The target is an ANTAR domain-containing protein from Chloroflexota.

Target sequence: MLGAHEQRSEVARLLSQISSEYEAAQRGLVGLSYGMSQHDFITARMENMGQLHTELQSIVGDVAIAMIADRLNTIHS

Starting minibinder sequence: SEAEDVALLGEISALLLERNGKVLGAQRRLGEDPESVNVEEVLRELREFYEQMMAAAARIEDPALREMMRRIIDNAYELFTDSFKVIAAQ

Here is the predicted structure of the unmutated complex.
């Protein structure tokens, strides 16, 4: 398990990626001119977003565990 | 606290994931049986989830993290709303 600082860096990277993917999806939606391709495009983008949110939940869980471990170590002092 | 901010990230992410699935389901129903989908109700539920997510984001203490999450929530709400409306108009 990475340290809490490195895991927070991964959280920041993933949040930036999520924001960029939402923005790209919106730009792609505006550029589409055909209904059937709009549906397939939207479905693929929303499935991708779901996967990214699942990854974020996993990393957030790892950060929480690291913070609990750090707190238990400092209680001893 | 940092721990509280991390918990809020998890809460917001879970709400976004849940809503993502519900919007996909509604979009599929529109394609299969558009008369079975109450468009105004879906849009109202999206607004309610937006407000819920923004309330959670407002509790984030780190200002950079708070603003990043607000931007993500805005972008997600806009995408869910616009994409649903595009499909509903077909």
């Amino acid at each position: 398990m990475l340290g809490a600082h490195e895991q927070r860096s991964e959280v920041a990277r993933l949040l930036s990626q999520i924001s960029s993917e939402y923005e790209a999806a919106q730009r792609g939606l505006v550029g589409l001119s055909y209904g059937m391709s709009q549906h397939d495009f939207i479905t693929a983008r929303m499935e991708n977003m779901g996967q990214l949110h699942t990854e974020l939940q996993s990393i957030v869980g790892d950060v929480a565990i690291a913070m609990i471990a750090d707190r238990l170590n400092t209680i001893h002092s | 606290s940092e721990a509280e901010d991390v918990a809020l990230l998890g809460e917001i992410s879970a709400l976004l994931l849940e809503r993502n699935g519900k919007v996909l389901g509604a979009q599929r129903r529109l394609g299969e049986d558009p008369e079975s989908v109450n468009v105004e109700e879906v849009l109202r539920e999206l607004r309610e989830f937006y407000e819920q997510m923004m309330a959670a984001a407002a509790r984030i203490e780190d200002p950079a993290l708070r603003e990043m999450m607000r931007r993500i929530i805005d972008n997600a709400y806009e995408l869910f709303t616009d994409s649903f409306k595009v499909i509903a108009a077909q």

All structures and shifts in binding described here are computed, and none has been confirmed by measurement.

The first design makes the change Ser13Gly in binder helix 1, and the predicted outcome is a complex of about the same stability. Serine hydrogen-bonds to the backbone of target His53 and rests against target Leu56, whereas glycine only grazes target Gln57. A new backbone hydrogen bond from binder Ala14 to Gln57 may offset the loss. The starting design remains the running best.

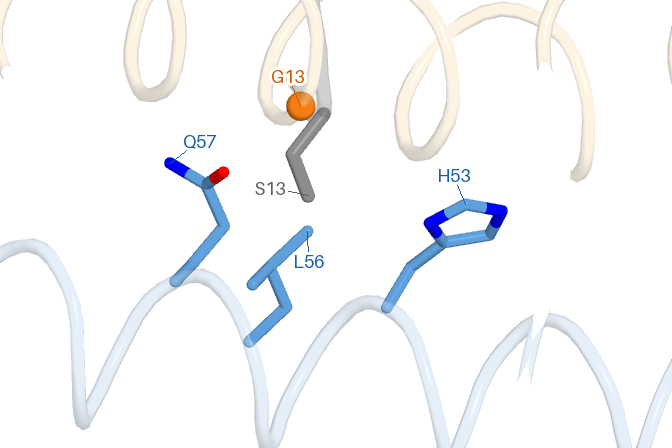
Ser13Gly beside target His53, Leu56 and Gln57, with the old side chain gray, the new one orange and target residues blue. Here and below, any dashes link polar atoms that lie close in one sampled model; only those that persist from model to model count as bonds in the text.

Following Val23Leu, also in helix 1, the complex shows greatly improved predicted binding. Both side chains lie against target Met46, but leucine reaches farther, and the binder shifts on the target. Binder Leu9 now meets target Ile65, binder Leu24 meets target Glu47, and binder Gln27 gains a backbone hydrogen bond to target His39, while binder Glu2 loses its salt bridge with target Arg8. The benefit may come from this reseating as much as from the local fit. Leu23 is carried forward.

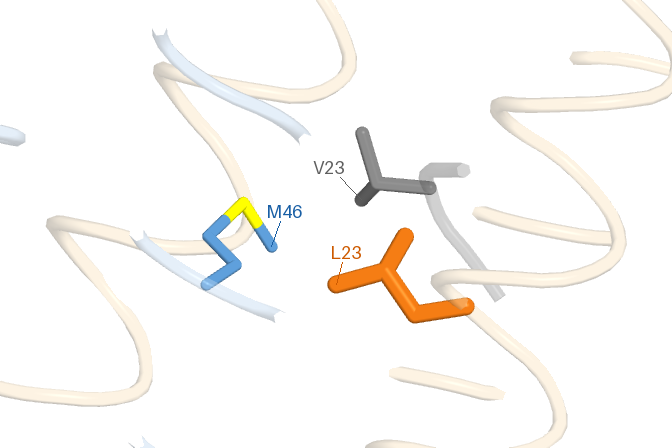
Val23Leu beside target Met46.

Gln27Leu, a turn farther along, is expected to weaken the complex severely. Glutamine contacts target Met46 and hydrogen-bonds to target Thr43, in addition to its backbone bond to target His39. Leucine's side chain cannot form hydrogen bonds, which suggests a cause, but the variant cannot be placed reliably on the target, so its contacts are unknown. Gln27 stays.

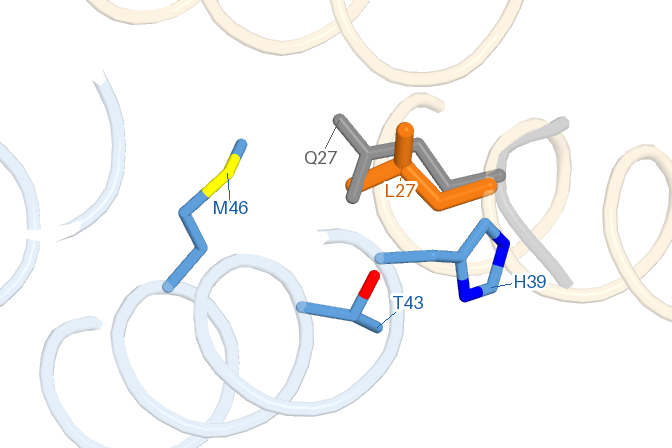
Gln27Leu laid onto the earlier design's pose, with target His39, Thr43 and Met46.

Set against the running best, the Ile87Val design, changed near the end of helix 3, is predicted to bind more weakly. Isoleucine spans target His39 and Ile42, while valine, one carbon smaller, keeps only His39. Binder Leu24 also loses contact with target Met46. The extra carbon probably supplies useful hydrophobic contact with Ile42, and isoleucine is retained.

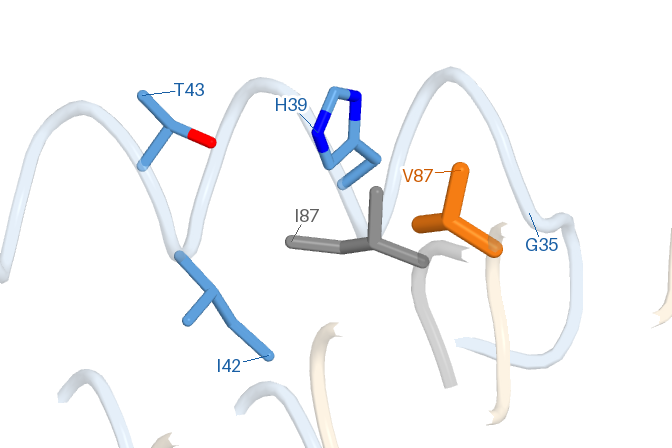
Ile87Val among target Gly35, His39, Ile42 and Thr43.

In the Arg71Lys design, modelled recognition of the target is about equal to that of the running best. Either long, positively charged side chain extends from helix 3 to lie against target Asn73. Binder Met68 gains a backbone hydrogen bond to that asparagine without evident benefit, and the change is set aside.

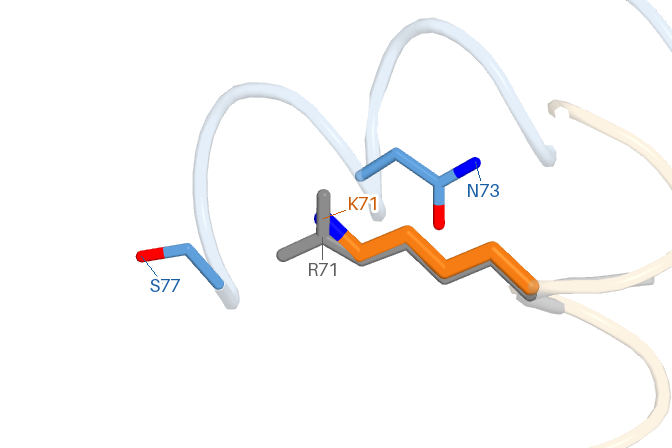
Arg71Lys near target Asn73 and Ser77.

The computed outcome of Ala76Val, in helix 3, is an essentially unchanged complex. Alanine only brushes target Tyr22, and valine does no more, so the added hydrophobic bulk seems to find little to cover. Ala76 stays.

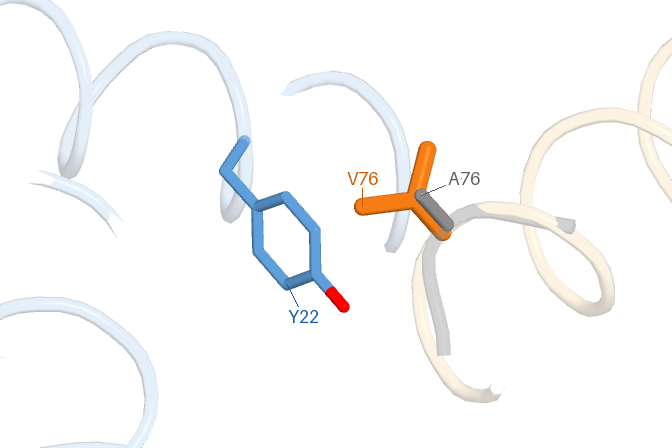
Ala76Val beside target Tyr22.

Following Ile72Val, a turn earlier in that helix, predicted binding is about the same. Isoleucine touches target Ala69 and Leu72, and valine keeps only Ala69. The contact with target Leu72 therefore appears to contribute little. The running best keeps isoleucine.

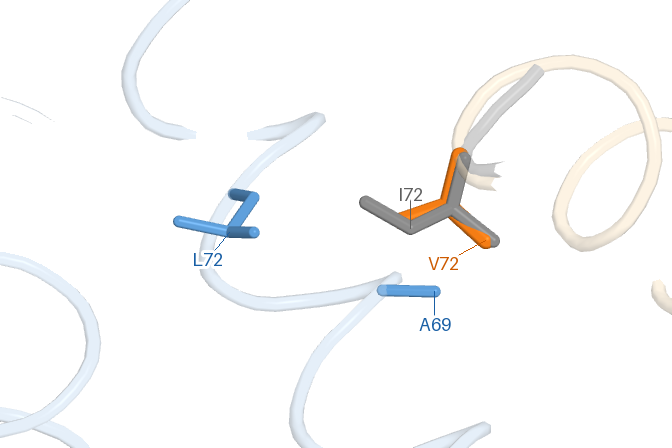
Binder Ile72Val with target Ala69 and Leu72.

Val86Glu, late in helix 3, is expected to weaken the complex greatly. Valine sits against target Leu29 and Gln38, but glutamate retains only Gln38. Elsewhere, binder Arg71 leaves target Asn73 and binder Leu24 gains target Thr43. A likely cause is the exchange of a hydrophobic contact for a carboxylate, which is costly to shield from water beside a leucine. Val86 is kept.

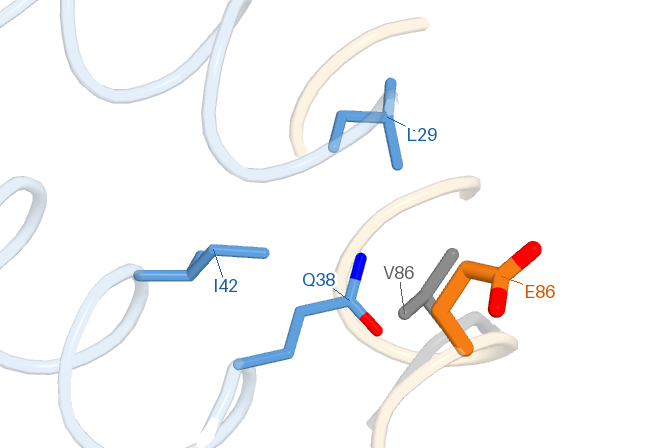
Val86Glu among target Leu29, Gln38 and Ile42.

Compared with the running best, the Ile72His design is predicted to bind more tightly. Histidine keeps this helix 3 position against target Ala69 and trades target Leu72 for Ile65. Binder Leu17 also gains contact with target His53, and binder Met68 forms a backbone hydrogen bond to target Asn73. Since valine also gave up Leu72, and the Met68 bond brought no clear gain with Arg71Lys, the ring's reach to Ile65 and the Leu17 contact are likelier explanations. His72 joins Leu23 in the running best.

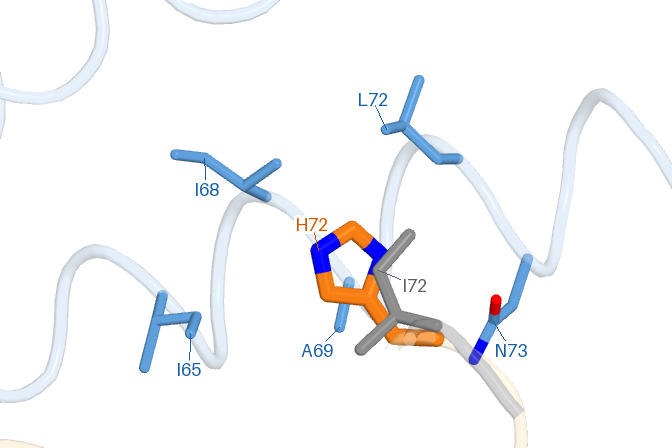
Binder Ile72His among target Ile65, Ile68, Ala69, Leu72 and Asn73.

The neighbouring change Arg71Ile looks neutral in the prediction. Isoleucine lies against target Asn73 just as arginine does. Together with the lysine design, this suggests that the contact needs neither a positive charge nor a particular shape. Arg71 remains.

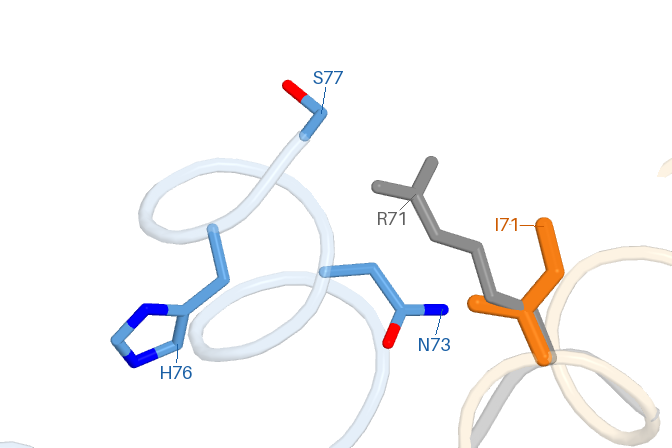
Arg71Ile near target Asn73, His76 and Ser77.

In the Arg28Lys design, predicted recognition of the target roughly matches that of the running best. Lysine preserves the salt bridge from helix 1 to target Glu47 and adds a contact with target Thr43. Either positive side chain appears to serve, and arginine is retained.

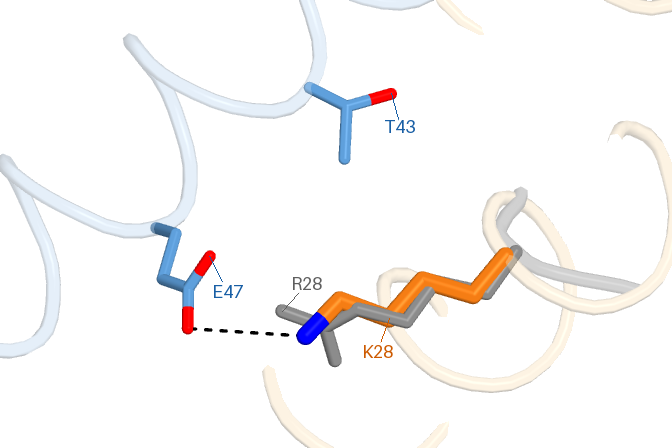
Arg28Lys with target Thr43 and Glu47.

The predicted outcome of Leu9Lys, early in helix 1, is a less stable complex. Lysine still reaches target Ile65, but its charged tip probably suits that hydrophobic partner less well than leucine's branched end. Binder Val6, Ile12 and Leu17 lose their respective contacts with target Val63, Ile65 and His53. New contacts from binder Leu16 to target His53 and binder Leu79 to target Leu29 apparently fail to compensate. Leu9 stays.

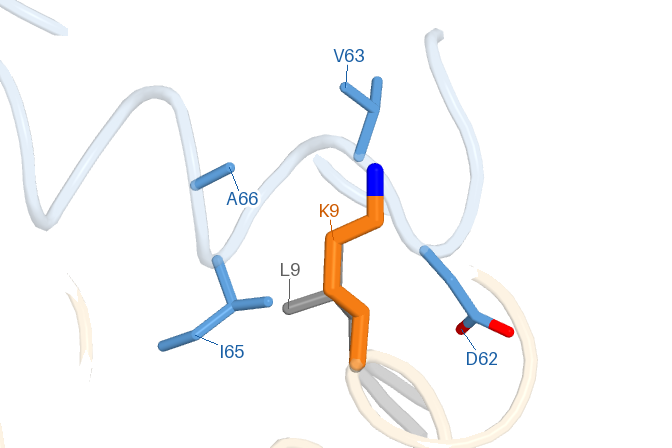
Leu9Lys among target Asp62, Val63, Ile65 and Ala66.

Following Ser13Trp, the complex shows impaired predicted binding. In the current pose, serine only skims target His53, Gln57, Asp62 and Ile65, whereas tryptophan presses on target His53, Thr54 and Gln57. Meanwhile, binder Leu17, Met69 and His72 lose contact with target His53, Ala66 and Ile65, respectively. The bulky ring may make its own contacts at the expense of the fit along both helices. The change is dropped.

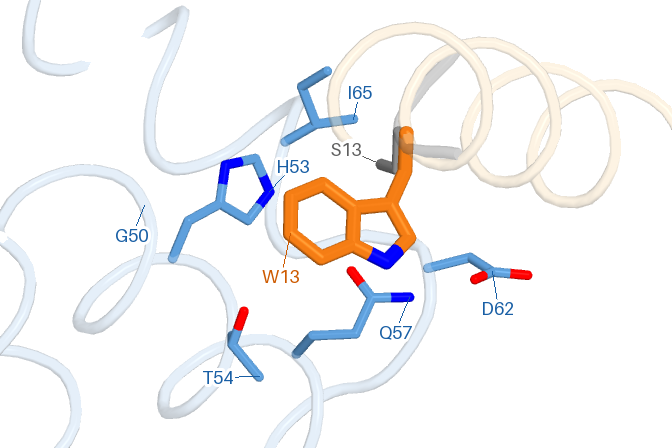
Ser13Trp among target Gly50, His53, Thr54, Gln57, Asp62 and Ile65.

Met68Leu, in helix 3, is expected to leave the strength of the complex about the same. Methionine contacts target Ala66, Ala69 and Asp70 and has a backbone hydrogen bond to target Asn73. Leucine gives up Ala66 and that bond but leans on Asn73, while binder Arg71 switches to hydrogen-bonding with the asparagine. These exchanges seem to balance, and Met68 is kept.

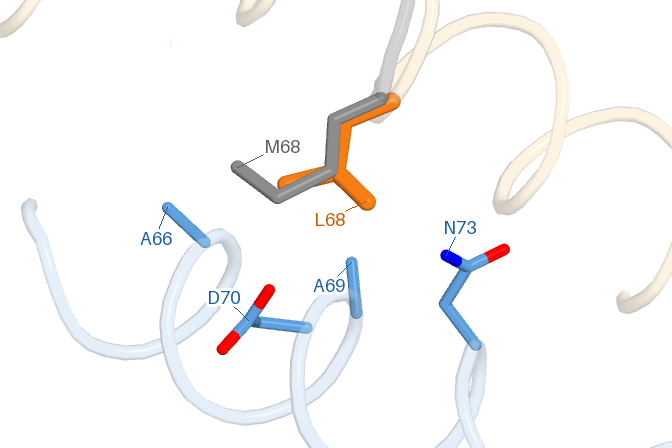
Met68Leu among target Ala66, Ala69, Asp70 and Asn73.

The Val6Ile design and the running best are predicted to bind about equally. Both branched side chains meet target Val63 from the start of helix 1. The larger one finds no new partner, and binder Leu17 loses contact with target His53. Val6 remains.

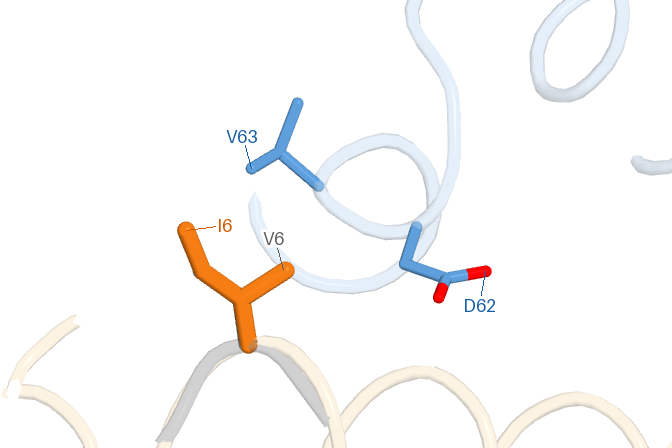
Val6Ile near target Asp62 and Val63.

Ser13Thr looks, by prediction, like neither a gain nor a loss. Like serine, threonine makes only glancing contact with target His53, Gln57 and Ile65. Binder Leu16 replaces Leu17 against His53, and binder His72 loses Ile65. Small residues thus seem acceptable here. Because the Leu17 and His72 contacts disappear at little cost, they cannot fully explain the results of Ile72His or Ser13Trp. Serine stays.

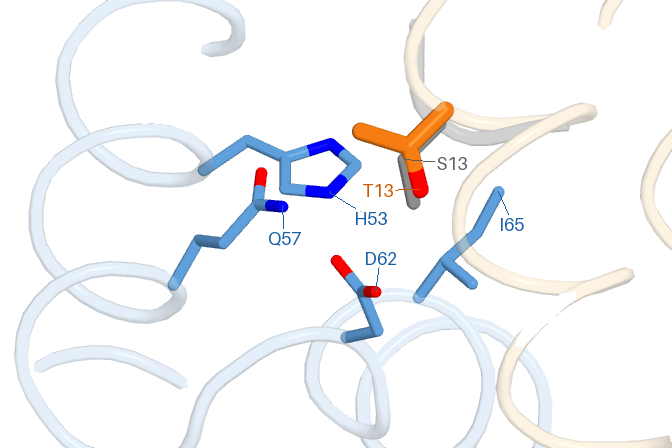
Ser13Thr among target His53, Gln57, Asp62 and Ile65.

The best design overall carries Val23Leu and Ile72His and is predicted to bind far better than the start.

Its sequence is: SEAEDVALLGEISALLLERNGKLLGAQRRLGEDPESVNVEEVLRELREFYEQMMAAAARIEDPALREMMRRHIDNAYELFTDSFKVIAAQ

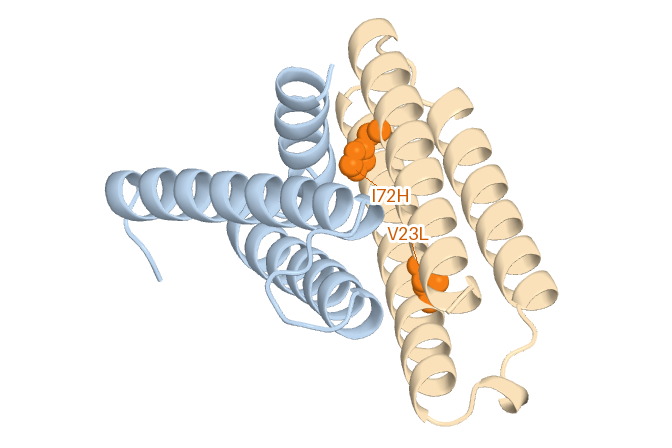
The whole final complex, with the target pale blue, the binder pale orange and the changed side chains, Leu23 and His72, as orange spheres.

The predictions favor a binder that lays helices 1 and 3 across the target's hydrophobic patches. On helix 1, they prefer leucine to valine at position 23 against target Met46, a hydrogen-bonding glutamine at 27 beside target Thr43, and a hydrophobic residue at 9 against target Ile65. Either arginine or lysine at 28 pairs with target Glu47. On helix 3, they favor histidine at 72 near target Ile65 and Ala69, nonpolar valine at 86 against target Leu29, and isoleucine at 87, long enough to reach target Ile42.

Binder positions 6, 68, 71 and 76 tolerate the alternatives tried, and position 13 accepts small residues. The predictions argue against a bulky ring at 13, lysine at 9 or glutamate at 86 facing hydrophobic partners, a shorter side chain at 87, and replacing the amide at 27 with a purely hydrophobic group.